Researcher: The target is a DUF1904 domain-containing protein from Eubacteriales: MPHIIFRGIDVADVKEIEKPMVQEISSIVNCPVDHFTVEWTPTLFISGGVENTGGYPFVTINWFKRSRDQQDDVAKVVTKIVLDLGYSDVCVYFNELDPTAYYENGVHY

The starting binder is a nanobody, numbered sequentially along its chain: QVQLQESGGGLVQAGGSLRLSCAVSGITSEIDRTYWYRQAPGKQRELVAIIFSTGRTYYADSAKGRFTISRDNTKNTVYLQMDNLKPEDTAVYYCNAFADLVSYWGQGTQVTVSS

Predicted structure:
Amino acid sequence: MPHIIFRGIDVADVKEIEKPMVQEISSIVNCPVDHFTVEWTPTLFISGGVENTGGYPFVTINWFKRSRDQQDDVAKVVTKIVLDLGYSDVCVYFNELDPTAYYENGVHY
Amino acid sequence: QVQLQESGGGLVQAGGSLRLSCAVSGITSEIDRTYWYRQAPGKQRELVAIIFSTGRTYYADSAKGRFTISRDNTKNTVYLQMDNLKPEDTAVYYCNAFADLVSYWGQGTQVTVSS
Repeated sequence: MPHIIFRGIDVADVKEIEKPMVQEISSIVNCPVDHFTVEWTPTLFISGGVENTGGYPFVTINWFKRSRDQQDDVAKVVTKIVLDLGYSDVCVYFNELDPTAYYENGVHY
Repeated sequence: QVQLQESGGGLVQAGGSLRLSCAVSGITSEIDRTYWYRQAPGKQRELVAIIFSTGRTYYADSAKGRFTISRDNTKNTVYLQMDNLKPEDTAVYYCNAFADLVSYWGQGTQVTVSS
């Protein structure tokens, strides 16, 4: 159930990388591929009062806690696949979800 | 200069076998993992197999039981043995080596499986 959100990257690029990215992350965290969501958020970056400048790929991963080794490996994988597309920078950030605050069909973990 | 050279692709009848090779030269740091990807016309590129520096392997569901990834460290070469090939395995197969946060890609080798 990791929720992966992309900003600062073209939606066509997200469509291209989604499948192989989820395949590899699934193997790292022992989570079935159909438990993942991959989202794209249109974002206008503002710098110096100018729209759509000063941005870079920013990837947020919302998940239940994993080991530091798994987290580092996932960050490495996401970094690799984004840079392979030709972006010069990428930031990956992990949000640890509280299972007791996460409700699926009205029932929390 | 870093080079990844895939070889071993070609035309094969369904039920047949091919062995793909990925020869790596020019990488001085340890290769963390080596991938085989494939992409059929009009489809997303998909992961086929990984071999890690530790020797651990991963196979996508489409490859399990039919494909075997292996490495010969003396030749700095990674192999993909593909058995019991099916027409749906027809694709360009790409080798990808990842070392020290740098990704190196081969140009791909065509595999065509006829019915």

Where does it sit?

Modeller: On a helical surface displaying the target's acidic Glu24, Asp73 and Asp84 and basic Lys76 and Lys80. Both the CDR loops and the framework make contact. All structures and binding changes here are computed, not measured.

Researcher: After the binder mutations Asp32His and Arg33Lys in CDR1, how well does it bind?

Modeller: Probably far less well. Asp32 forms a salt bridge with target Lys76, and Arg33 with target Glu24 and Asp73. The variant has no reliable pose, and neither mutation can be blamed separately.

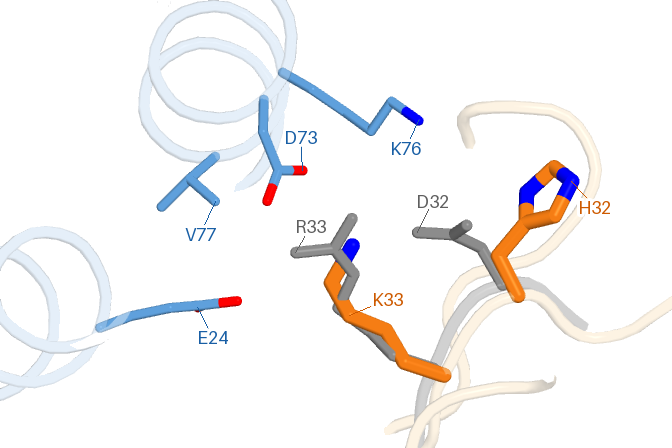
Asp32His and Arg33Lys on the earlier pose, with old side chains gray, new ones orange and target Glu24, Asp73, Lys76 and Val77 blue. In every panel, a dashed line is a polar contact in that particular model; the text follows the consensus of the predictions, so the two can differ.

Researcher: How would you classify Phe98Trp in CDR3?

Modeller: As strongly affinity-reducing, by prediction. Phe98 rests against target Lys76 and Lys80. Tryptophan leaves the placement uncertain, perhaps because this arrangement cannot accommodate a larger ring.

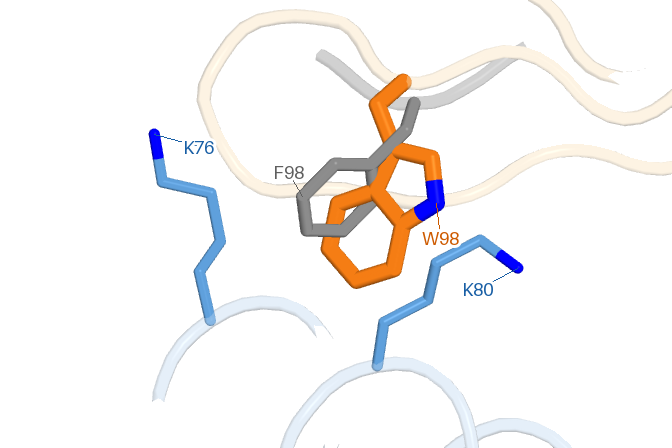
Phe98Trp on the earlier pose, with target Lys76 and Lys80.

Researcher: Is Asn96Ile, also in CDR3, expected to increase affinity?

Modeller: No, a large decrease is expected. Asn96 hydrogen-bonds to target Lys80. Isoleucine's side chain cannot, which may be why no convincing complex emerges.

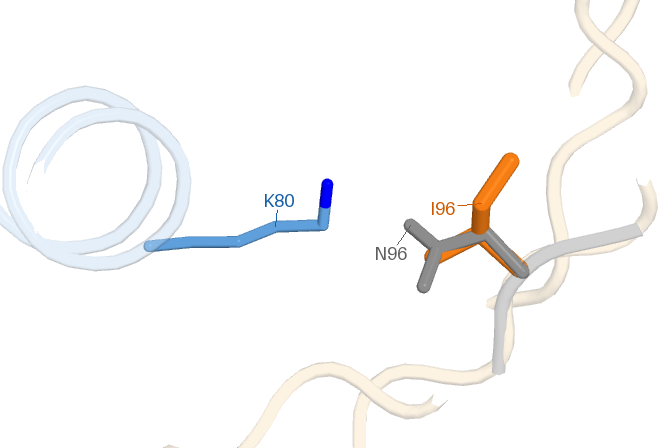
Asn96Ile on the earlier pose, with target Lys80.

Researcher: Would Phe52Thr in CDR2 strengthen the grip?

Modeller: No, predicted binding stays roughly level. Phe52 has no steady contact and threonine only grazes target Asp73, yet the pose shifts. Target Glu24 loses its bonds to the binder's Arg33 and Tyr35 and gains one to Tyr37, while Asp32 and Arg33 settle against target Lys76. The starting design remains the running best.

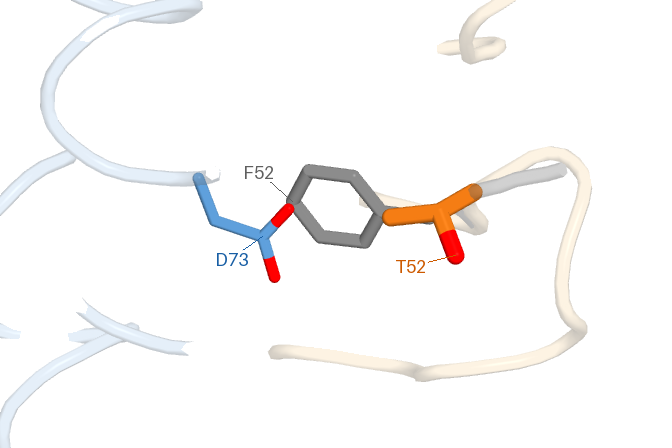
Phe52Thr near target Asp73, with the old binder laid onto the new pose.

Researcher: How does Leu101Val in CDR3 affect the favourability of binding?

Modeller: It drops sharply in the prediction, with no trustworthy pose. Leu101 only brushes target Lys76, so its contacts don't explain this.

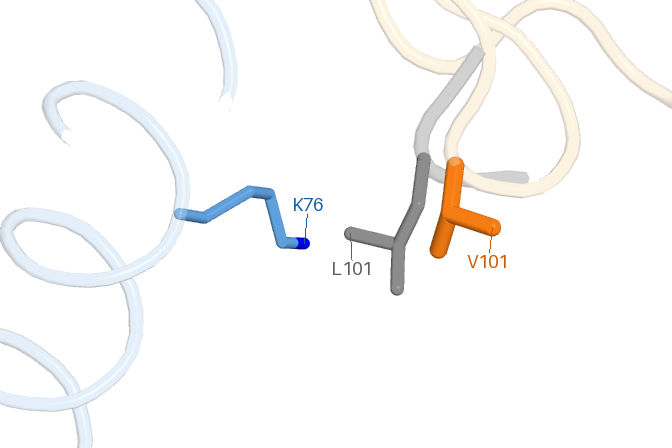
Leu101Val on the earlier pose, with target Lys76.

Researcher: Can Tyr35Met in CDR1 out-bind the running best?

Modeller: No, it is predicted to fall far short. Tyr35 hydrogen-bonds to target Glu24 and lies against both it and Lys80. Methionine lacks the hydroxyl and the flat ring, plausibly why the placement becomes unreliable.

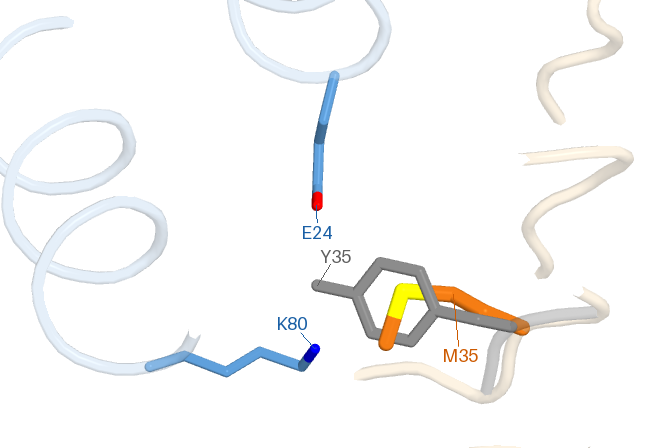
Tyr35Met on the earlier pose, with target Glu24 and Lys80.

Researcher: How well does it bind after Asp32Gly?

Modeller: Probably much worse, with no dependable pose. Glycine removes a like charge near target Asp73, but also the salt bridge to Lys76, and it may loosen the loop.

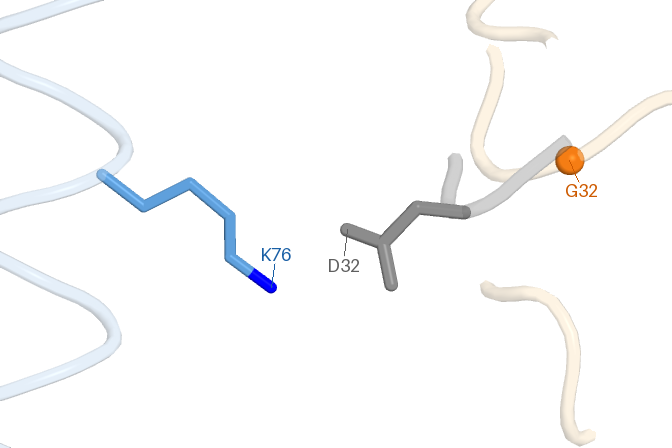
Asp32Gly on the earlier pose, with target Lys76.

Researcher: Does Ile50His in CDR2 enhance affinity, reduce it or leave it alone?

Modeller: The model has it greatly reducing affinity. Ile50 leans on target Glu24, and a polar ring may fit that space poorly. The variant finds no clear placement.

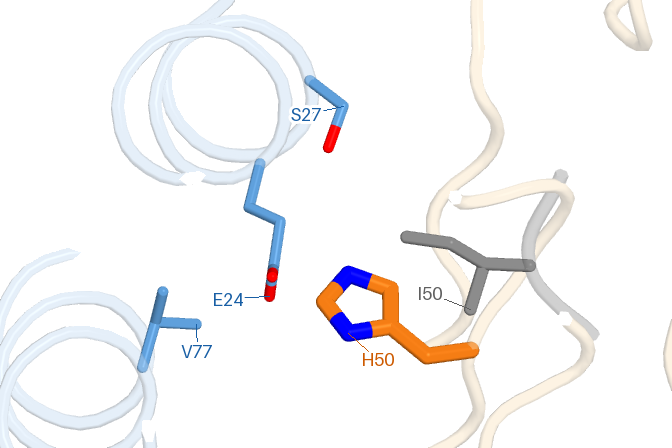
Ile50His with target Glu24, Ser27 and Val77.

Researcher: Are Phe52Thr and Phe98Trp together expected to increase affinity?

Modeller: Yes, an increase is expected, and this becomes the running best. The pose shifts as with Thr52 alone, again grazing target Asp73, while Trp98 contacts target Thr79 as well as Lys76 and Lys80. Neither mutation helps alone, so the shift may make room for the larger ring.

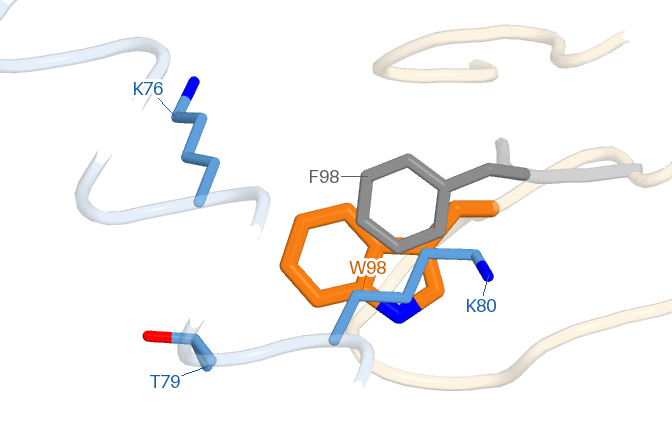
Phe98Trp with target Lys76, Thr79 and Lys80.

Researcher: Would adding Thr54Glu in CDR2 strengthen the grip?

Modeller: Yes, it is predicted to, and it is carried forward. Neither residue touches the target consistently at this step, so the contacts leave the gain unexplained.

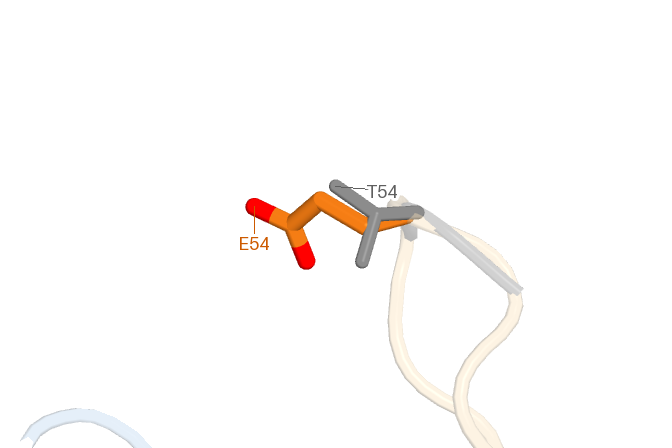
Thr54Glu, with no target residue close enough to draw.

Researcher: What does Leu101Tyr do to the favourability of binding?

Modeller: It goes down in the model. Leu101 now sits against target Leu83, and so does tyrosine. The contacts don't separate them, though leucine may match that nonpolar neighbour better.

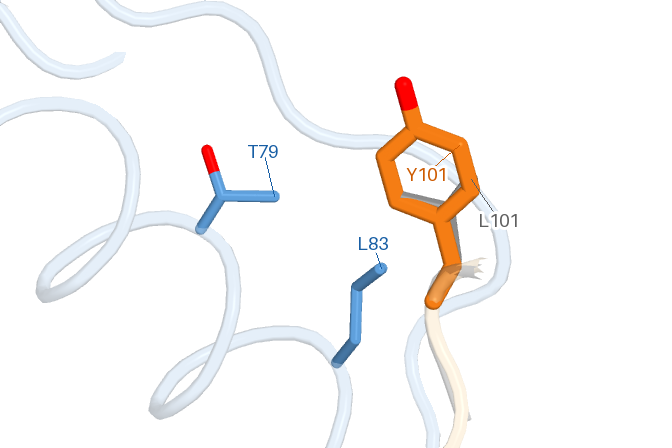
Leu101Tyr with target Thr79 and Leu83.

Researcher: Can Arg33Leu out-bind the running best?

Modeller: Yes, by prediction, and it takes over. Arg33 pairs with target Asp73 but presses its positive charge close to Lys76. Leucine nestles against target Lys76, Val77 and Lys80. The binder's Tyr35 and Ile50 regain target Glu24, while Asp32 loses Lys76. Nonpolar packing and relief from repulsion apparently outweigh the lost salt bridges; lysine's long carbon chain can serve as a hydrophobic surface.

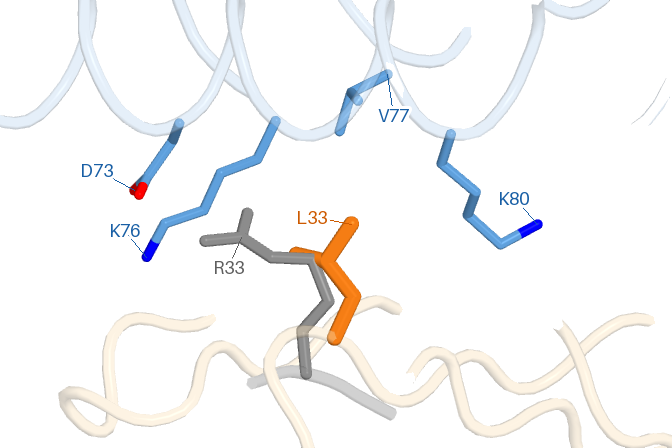
Arg33Leu with target Asp73, Lys76, Val77 and Lys80.

Researcher: After Ile50Met and Thr52Pro, how well does it bind?

Modeller: Probably less well. Met50 reaches beyond target Glu24 to Ile28 and Val77, Pro52 sits against Asp73 where threonine only grazes it, and the binder's Arg56 no longer lies near target Lys76. These apparent gains don't explain the decline, and the step doesn't isolate either mutation.

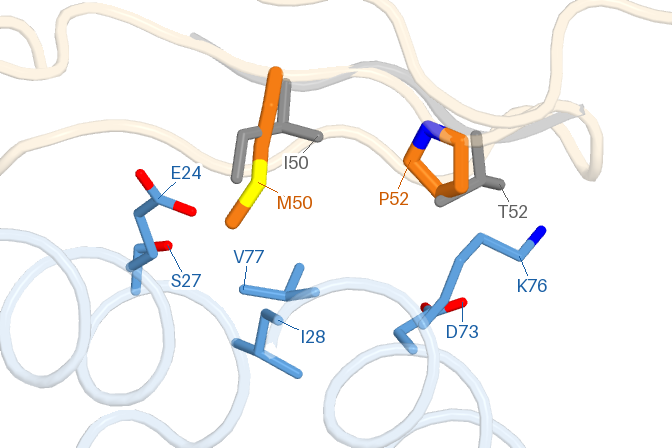
Ile50Met and Thr52Pro with target Glu24, Ile28, Asp73 and Val77.

Researcher: How would you classify Leu33Asn?

Modeller: As strongly affinity-reducing in the model. Leucine's packing on target Lys76, Val77 and Lys80 dwindles to a light touch on Lys76. The binder's Tyr35 and Ile50 lose target Glu24, although Asp32 recovers its salt bridge. This suggests that leucine supplies useful nonpolar surface, beyond simply removing arginine's charge.

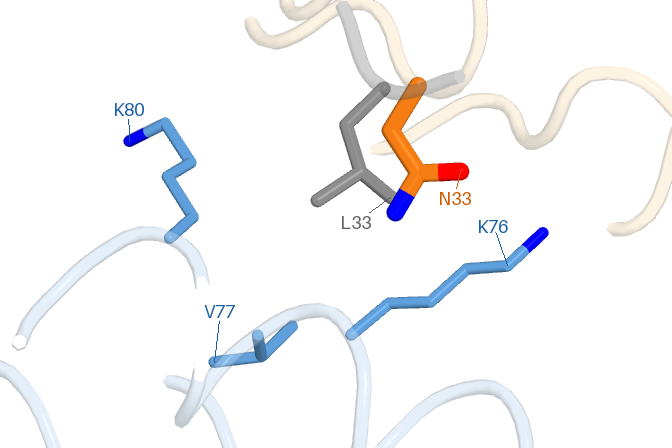
Leu33Asn with target Lys76, Val77 and Lys80.

Researcher: Is Ser103Ala in CDR3 expected to increase affinity?

Modeller: No, a decrease is expected. Ser103 hydrogen-bonds to target Asp84, which alanine hardly reaches. The missing hydroxyl is the likely cost.

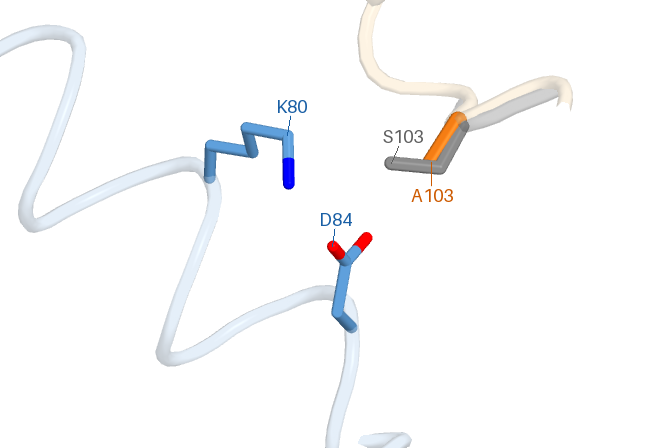
Ser103Ala with target Lys80 and Asp84.

Researcher: Would the reversion Trp98Phe strengthen the grip?

Modeller: No, predicted binding stays about where it is. Phenylalanine loses target Thr79 but keeps Lys80, so either ring seems adequate in this background. The running best retains tryptophan.

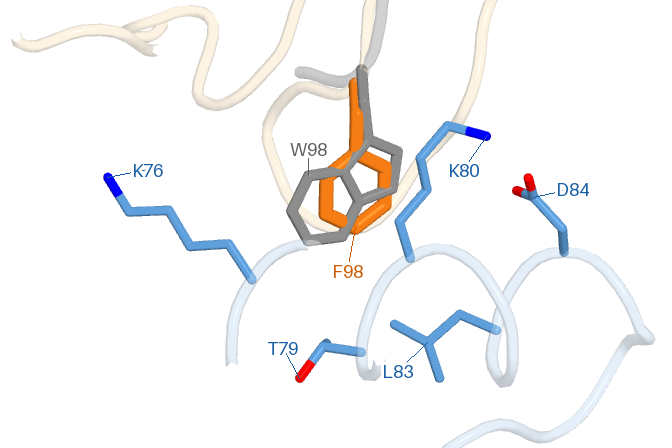
Trp98Phe with target Thr79 and Lys80.

Researcher: How do Arg56Tyr and Tyr58Lys in CDR2 affect the favourability of binding?

Modeller: It falls steeply in the prediction, and no credible pose remains. Arg56 forms salt bridges with target Asp69 and Asp73. Tyr58 covers target Ser27, Ile28 and Asp73 and hydrogen-bonds to Asp73. Losing either set could matter, but they change together.

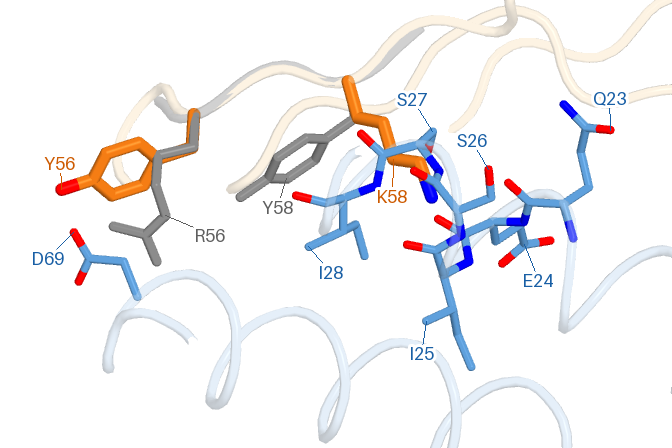
Arg56Tyr and Tyr58Lys on the earlier pose, with target Ser27, Ile28 and Asp69.

Researcher: Which design is best overall?

Modeller: The one carrying Arg33Leu, Phe52Thr, Thr54Glu and Phe98Trp, predicted to bind far better than the start, with a confidently modelled interface: QVQLQESGGGLVQAGGSLRLSCAVSGITSEIDLTYWYRQAPGKQRELVAIITSEGRTYYADSAKGRFTISRDNTKNTVYLQMDNLKPEDTAVYYCNAWADLVSYWGQGTQVTVSS

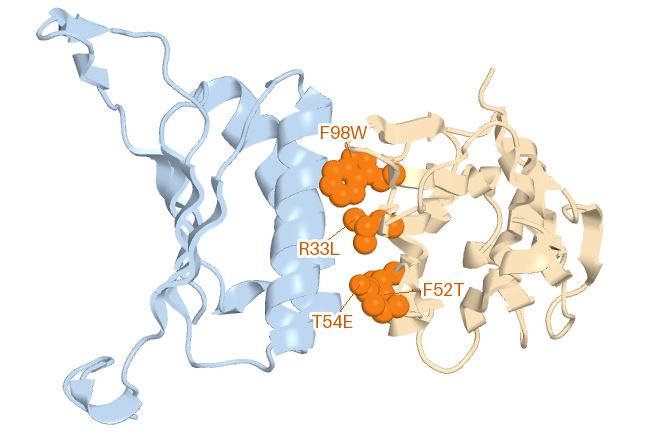
The final complex, with the target pale blue, the binder pale orange and the changed side chains as orange spheres.

Researcher: What does this target want from a binder?

Modeller: The predictions favor nonpolar packing surrounded by well-placed polar partners. The binder's Leu33 covers target Val77 and the neighbouring lysines, an aromatic ring at 98 lies on Lys80, and Leu101 meets Leu83. The binder's Tyr35 and Tyr37 hydrogen-bond to target Glu24, with Ile50 packed alongside, while Asn96 bonds to Lys80 and Ser103 to Asp84.

In CDR2, the predictions favor keeping Arg56 and Tyr58 by the target's Asp69 and Asp73, though they are only tested jointly. Glu54 pairs with target Lys76 in the final model, despite lying near Asp73. Thr52 accompanies the shifted pose, and tryptophan at 98 fares badly without it.

They disfavor arginine or asparagine in place of Leu33, histidine at 50, valine or tyrosine at 101, and removing the hydrogen-bonding groups at 35, 96 or 103. Stripping Asp32 to glycine also fares badly in the starting pose. Extra contacts alone do not guarantee a better prediction.